The target was a DUF3077 domain-containing protein from Cupriavidus.

Target sequence: MTDIEHDDLFRRVGYYDFRAYTQRTSNGLNQGFVLVLHHMMLGTVQSVFRAGKPQAQSAIALAMALEKLQHLVAIAAEDDLPLGSGEQSI

Starting antibody Fv, numbered sequentially along each chain: VH: QVQLVQSGAEVKKPGASVKVSCKASGYNIYEDYTNWMRQAPGQGLEWMGWINAELRLAKYADKFQGRVTFTLDTSISTAYMELSRLRSDDTAVYYCARQDSDTFVIGYWGQGTLVTVSS VL: DVVMTQSPLSLPVTLGQPASISCRSSQSLLSSLVPTILHWYLQKPGQSPQLLIYKVSNRFSGVPDRFSGSGSGTDFTLKISRVEAEDVGVYYCMQITANRATFGQGTKLEIK

Predicted structure:
């Protein structure tokens, strides 16, 4: 796996920002995440999506987050993402 | 043990609607995509669309846009597909399937629901 | 929409012999955003489709190693190294691009 550069961890599509990152879990593992910011007229709404299961190596967790970011970017290129409210019936 | 169990067969008249249920177990229906496919008798598989609760988004194949609606009730781990203004060429077996939100693998399918539309 | 064309549509095979099924897309499945999503399914008589190969070349859990997938761009192949009686059914390829899926028309494998 090649090294991941900073520019690869961030994408902007329209009024959306996407950032892949990791955090350590309480068990000492690494969980990948994608932060999504939706910049709207009255403010910015954010959501965080978990990417895969926790990993022993942070580099693997970050690669999983990057892949999830790319999928979310592909969706956002075609549709608005209704962020910010959590688990709702659709 | 991932399992998807669908509601039973239905017989409908042209112009009616049908709502097929798909109860998921062994995974969190909230995070993953639920896909819907159909298969007319003696024909191939046809993708109808998907719904994802975490994304709060549903996507429909162009052919079905305006006639199909996907919904979820995550409290009972159940997905629904409703198809309106039924025609005889909507006679098919309808399938739900789990798509993993991290890998995009569609690996587990329901048993299918036969919907028969006849005048 | 991306059209998936399978060949052959009918495939009679002698038990124990190899089989090969082709799937061609109307446009490249390469993407700068996501990996190529091309899956292979088997639908045995009277059953729901079951996944054999995902993302071009990866065997799904429980799938025998006589099944393999390959390809890139527009041309994809499913191979069965030695056909067994339980392999009878209809094989479908499926692609996902732009968050939309399409299936090939199916290949019916029969024992002759």

All structures and outcomes here were computed rather than measured, so every statement about binding is a prediction.

The first step was the swap VH Ile51Trp in CDR-H2, where isoleucine had rested against the target's Ile90. It was predicted to be tolerated but brought no gain, and the starting design remained the parent sequence. Tryptophan found no lasting partner. VH Ala53 also lost the target's Ile90 and VH Lys59 its salt bridge to Glu78, while VH Trp50, Ser101 and Thr103 reached the target's Ile75, Lys68 and Glu67, respectively. These shifts may have cancelled out.

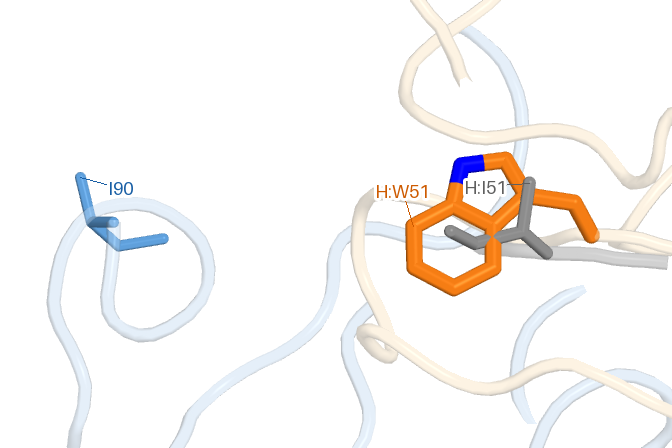
VH Ile51Trp beside the target's Ile90, with the old side chain in gray, the new one in orange and the target in blue. Only one of the repeated predictions is pictured each time, with dashes for its possible hydrogen bonds; a bond that most other predictions lack is treated as absent in the text.

VL Pro35Ile changed a CDR-L1 proline that only grazed Glu67 and His71 on the target's helix. The variant was expected to be a much stronger binder and became the parent sequence. Isoleucine lay against the target's Glu67 and Gln70. VH Phe104 gained contact with Glu67 and Lys68 on that helix, and VL Ala98 with His71, although VH Ala53 and VL Asn99 lost some packing. Exchanging the rigid ring for a longer nonpolar side chain probably let the loop fit the helix more closely.

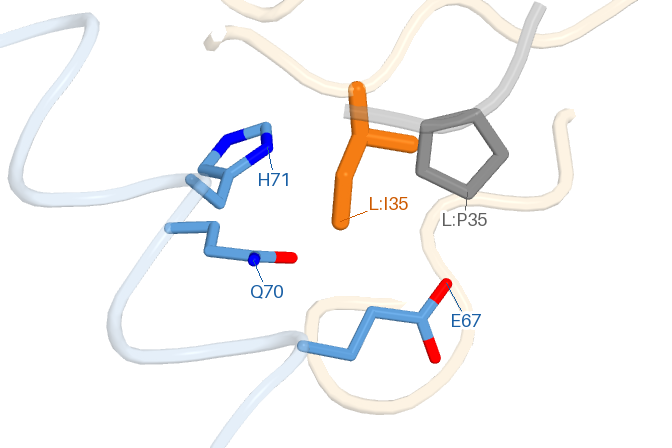
VL Pro35Ile with the target's Glu67, Gln70 and His71.

VH Asp102Thr replaced a CDR-H3 aspartate that touched the target's Gly52, hydrogen-bonded to its backbone and formed a salt bridge with Lys68. Predicted binding was about the same, and the swap was not kept. Threonine gave up the salt bridge but preserved the interactions with Gly52, suggesting that a short hydrogen-bonding side chain could serve here without a charge.

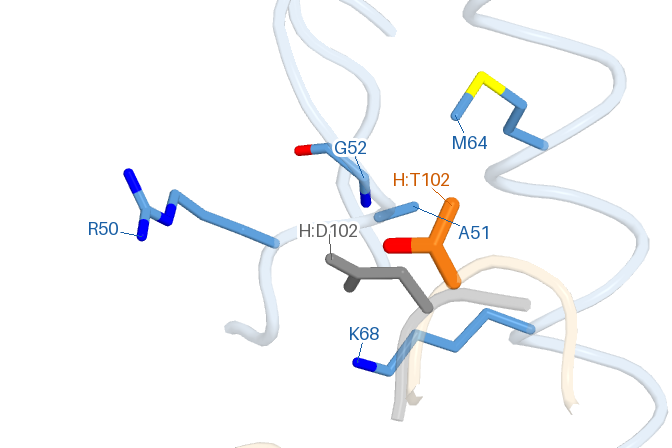
VH Asp102Thr among target residues including Arg50, Gly52 and Lys68.

Next, VH Phe104Gly removed a CDR-H3 ring that lay across the target's Glu67, Lys68 and His71. This was predicted to be severely damaging, and the parent sequence stood. The variant could not be placed reliably on the target, so its contacts were unknown. Glycine presumably left the helix face uncovered and made the loop more flexible.

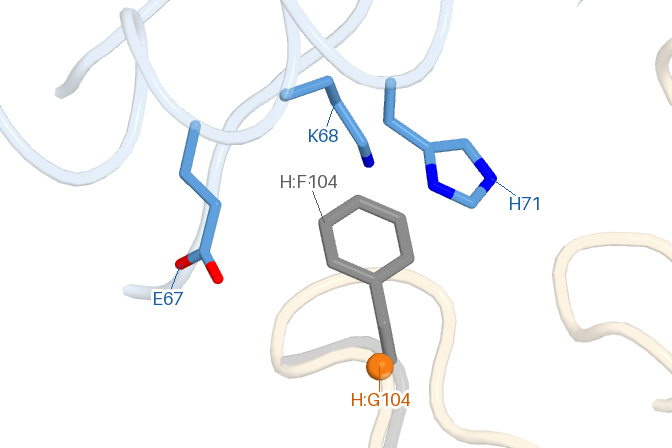
VH Phe104Gly laid onto the parent sequence's pose, with the target's Glu67, Lys68 and His71.

VH Asp102Glu lengthened the aspartate that engaged the target's Gly52 and Lys68 while keeping its charge. The variant underperformed in silico and was set aside. Glutamate touched the target's Gly52 and Lys53 but made neither the backbone hydrogen bond nor the salt bridge. Taken with the threonine result, this suggested that having the length to meet the Gly52 backbone mattered more than carrying a negative charge.

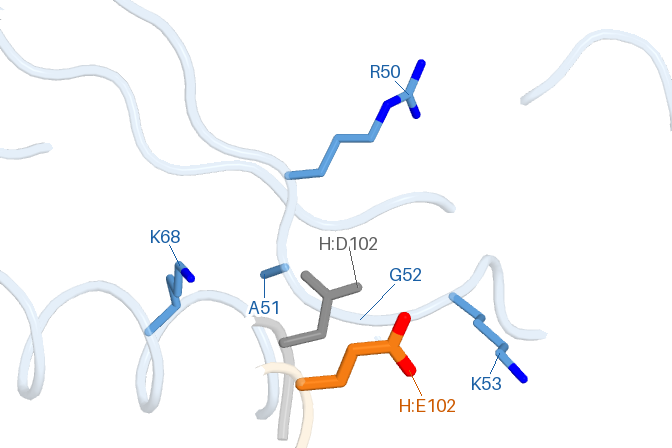
VH Asp102Glu near the target's Gly52, Lys53 and Lys68.

In CDR-L2, VL Lys55Asn exchanged a lysine that formed a salt bridge with the target's Glu67. It was predicted to bind far worse, so lysine stayed. No dependable model of the complex emerged, but a shorter, neutral asparagine could not have supplied the same charge pairing, which was a likely cause.

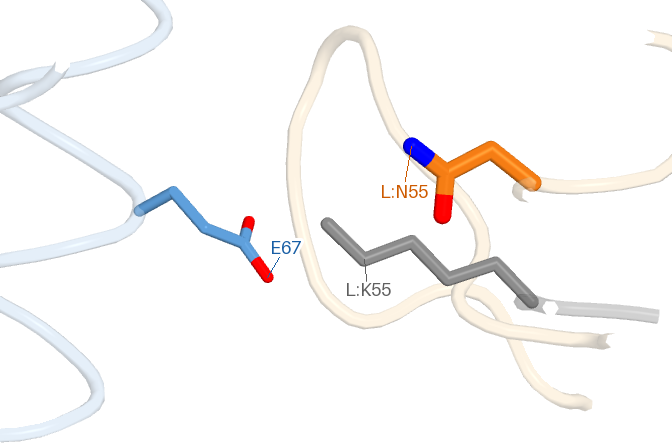
VL Lys55Asn and the target's Glu67.

The following step, VL Arg100Lys, altered a CDR-L3 arginine paired with the target's Glu78 in a salt bridge. Although the charge was conserved, the variant was expected to be a much weaker binder and was dropped. Lysine scarcely reached Glu78, and VH Ser101 lost its backbone hydrogen bond to the target's Lys68. The bridge seemed to need arginine's longer reach and broad guanidinium group.

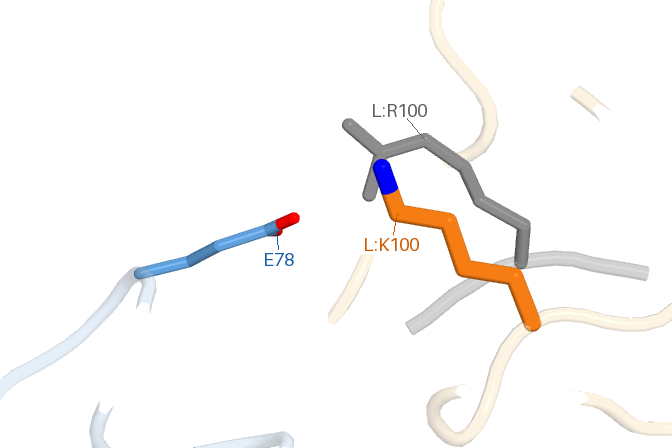
VL Arg100Lys and the target's Glu78.

VL Ala98Val enlarged a CDR-L3 alanine nestled against the target's His71 and Ile75. It underperformed the parent sequence by a wide margin in silico and was not retained. Valine met the target's Ala74 and Ile75 but left His71. VH Tyr33 also lost its hydrogen bond and packing with that histidine, and VH Ser101 its bond to the target's Lys68. The branched side chain may have been too bulky, nudging the helix away from its other partners.

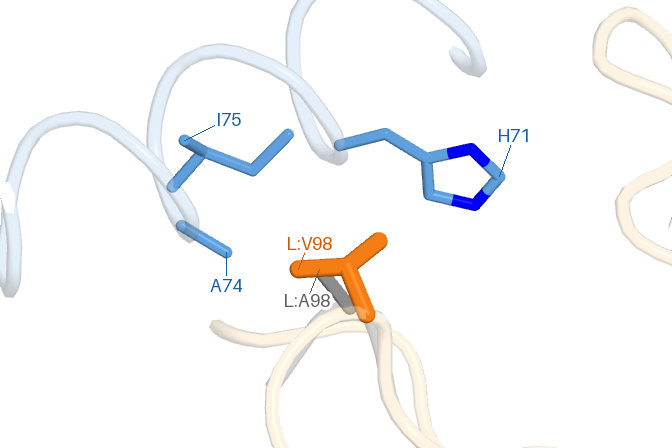
VL Ala98Val with the target's His71, Ala74 and Ile75.

VH Arg56Thr shortened a CDR-H2 arginine that leaned on Pro82 and Ile90 in a target loop. The swap was predicted to be tolerated, with no advantage, and the parent sequence was unchanged. Threonine made no persistent contact, and VH Tyr33 no longer packed against the target's His71. The arginine's packing apparently contributed little.

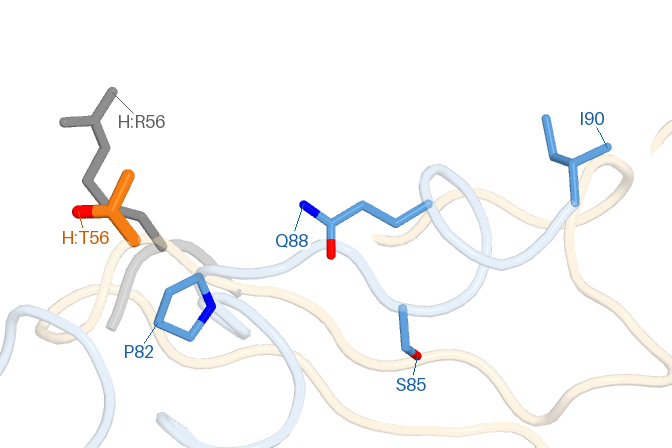
VH Arg56Thr beside the target's Pro82, Ser85, Gln88 and Ile90.

VH Arg56Asn put a small amide in place of the same arginine, next to the target's Pro82 and Ile90. The variant came out level in silico and was not carried forward. Asparagine held on to Pro82 alone, again implying that the position did not need a long, charged side chain.

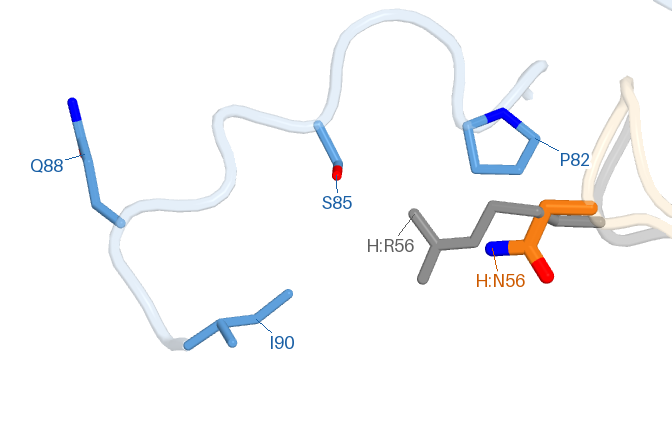
VH Arg56Asn with the target's Pro82, Ser85, Gln88 and Ile90.

VH Gly107Asp added an acidic side chain at a CDR-H3 position that had no stable contact with the target. It was predicted to be advantageous and entered the parent sequence. The aspartate had no stable contact either, but VH Asp102 gained a salt bridge with the target's Lys53, while VH Ser101 lost its backbone bond to Lys68. An indirect effect on loop shape was possible, though the contacts did not establish the cause.

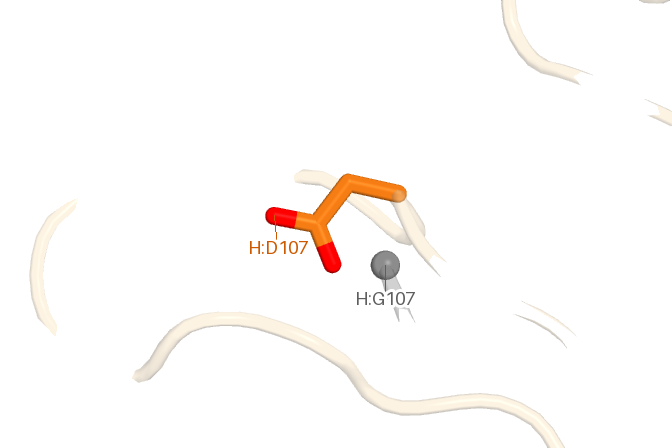
VH Gly107Asp, with no target residue near enough to be drawn.

Back in CDR-L1, VL Ile37Tyr replaced an isoleucine that just brushed the target's Glu67. This variant was predicted to bind better and became the parent sequence. Tyrosine both packed against Glu67 and hydrogen-bonded to it. VL Leu33 gained the target's Leu66 and Gln70, and VH Leu55 gained its Leu72, while VH Tyr33 and VL Ile35 shed some packing. The longer, hydroxyl-tipped ring probably suited a glutamate to which isoleucine could offer no polar partner.

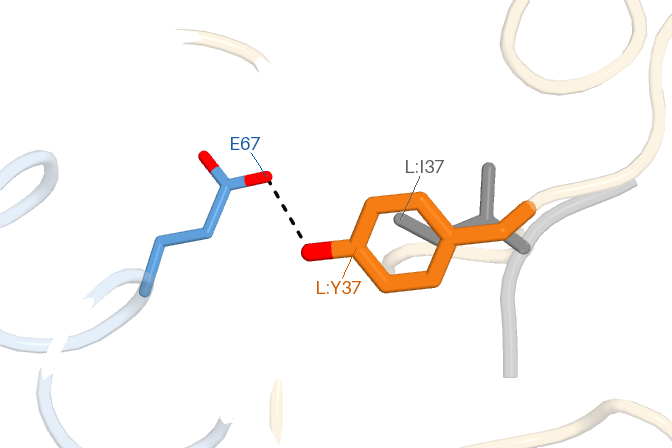
VL Ile37Tyr and the target's Glu67.

VL Asn99Tyr changed a CDR-L3 asparagine that hydrogen-bonded to the backbone of the target's Ala74 and touched Glu78. The prediction was for much weaker binding, so asparagine was kept. Tyrosine sat against the target's Ile75 instead. VH Arg56 lost its bond to the target's Pro82 backbone and its contact with Ile90, and VH Leu57 parted from the target's Asp79. The large ring likely both sacrificed a hydrogen bond and disturbed the neighboring fit.

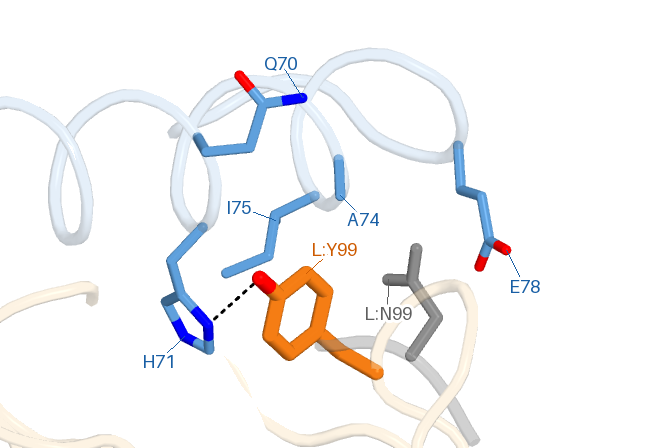
VL Asn99Tyr among target residues including Ala74, Ile75 and Glu78.

VH Arg56Ser revisited the CDR-H2 arginine, which by now hydrogen-bonded to the target's backbone at Pro82 and Ser85 as well as touching Pro82 and Ile90. Expected binding hardly moved, and the parent sequence stayed. Serine retained only the packing with Pro82, so even those hydrogen bonds appeared dispensable, perhaps because the target loop was mobile.

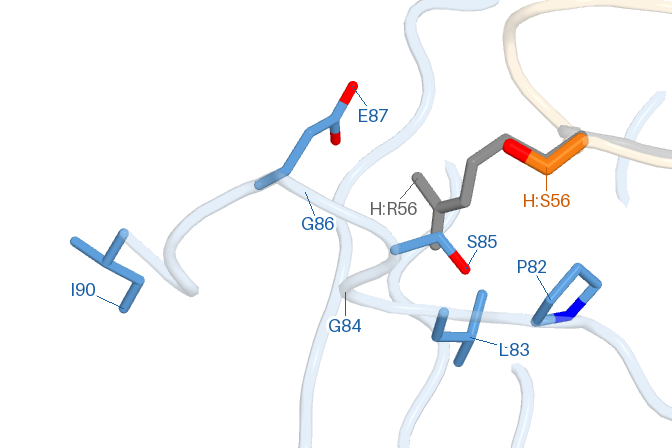
VH Arg56Ser alongside the target's Pro82 to Glu87 and Ile90.

VH Leu55Thr placed a smaller, polar residue where a CDR-H2 leucine contacted the target's Phe49 and Leu72. The swap was predicted to be highly damaging and was not adopted. Threonine only skimmed the target's Phe49, Leu72 and Pro82. VH Asp102 lost its bond to the target's Gly52, and VL Ala98 its contact with Ile75. Gains elsewhere, including a salt bridge from VH Glu54 to the target's Lys68, apparently could not make up for a poorly covered hydrophobic patch.

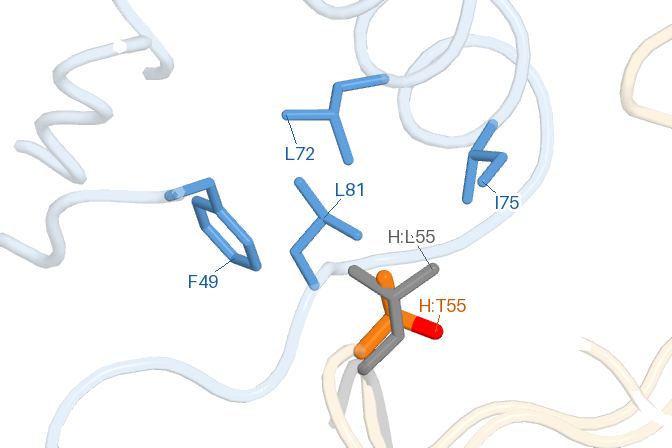
VH Leu55Thr with the target's Phe49, Leu72, Ile75 and Leu81.

The best design of the series carried VL Pro35Ile, VH Gly107Asp and VL Ile37Tyr, and it was predicted to bind far better than the start.

Its sequence: VH: QVQLVQSGAEVKKPGASVKVSCKASGYNIYEDYTNWMRQAPGQGLEWMGWINAELRLAKYADKFQGRVTFTLDTSISTAYMELSRLRSDDTAVYYCARQDSDTFVIDYWGQGTLVTVSS VL: DVVMTQSPLSLPVTLGQPASISCRSSQSLLSSLVITYLHWYLQKPGQSPQLLIYKVSNRFSGVPDRFSGSGSGTDFTLKISRVEAEDVGVYYCMQITANRATFGQGTKLEIK

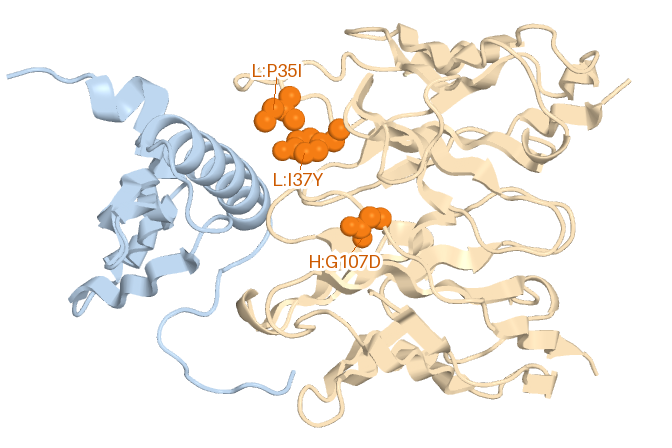
The whole final complex, with the target in pale blue, the binder in pale orange and the side chains that differ from the start as orange spheres.

Overall, the predictions favored a binder that fitted closely along the target's helix from Leu66 to Glu78. Around the target's Glu67, they preferred a nonpolar isoleucine at VL 35, a hydrogen-bonding tyrosine at VL 37, a positive lysine at VL 55 and an aromatic ring at VH 104. Farther along, they favored a small alanine at VL 98, a compact asparagine at VL 99 and arginine at VL 100 to pair with the target's Glu78. They also favored a hydrophobic leucine at VH 55 against the target's Phe49 and Leu72, a short polar residue at VH 102 for the target's Gly52 backbone, and aspartate over glycine at VH 107.

VH 51 and VH 56 accepted the swaps tried without predicted benefit. The changes to avoid, by these predictions, were extra bulk at VL 98 or VL 99, extra length at VH 102, loss of nonpolar surface at VH 55 or VH 104, and shorter replacements for the basic residues at VL 55 and VL 100, even one that kept the charge.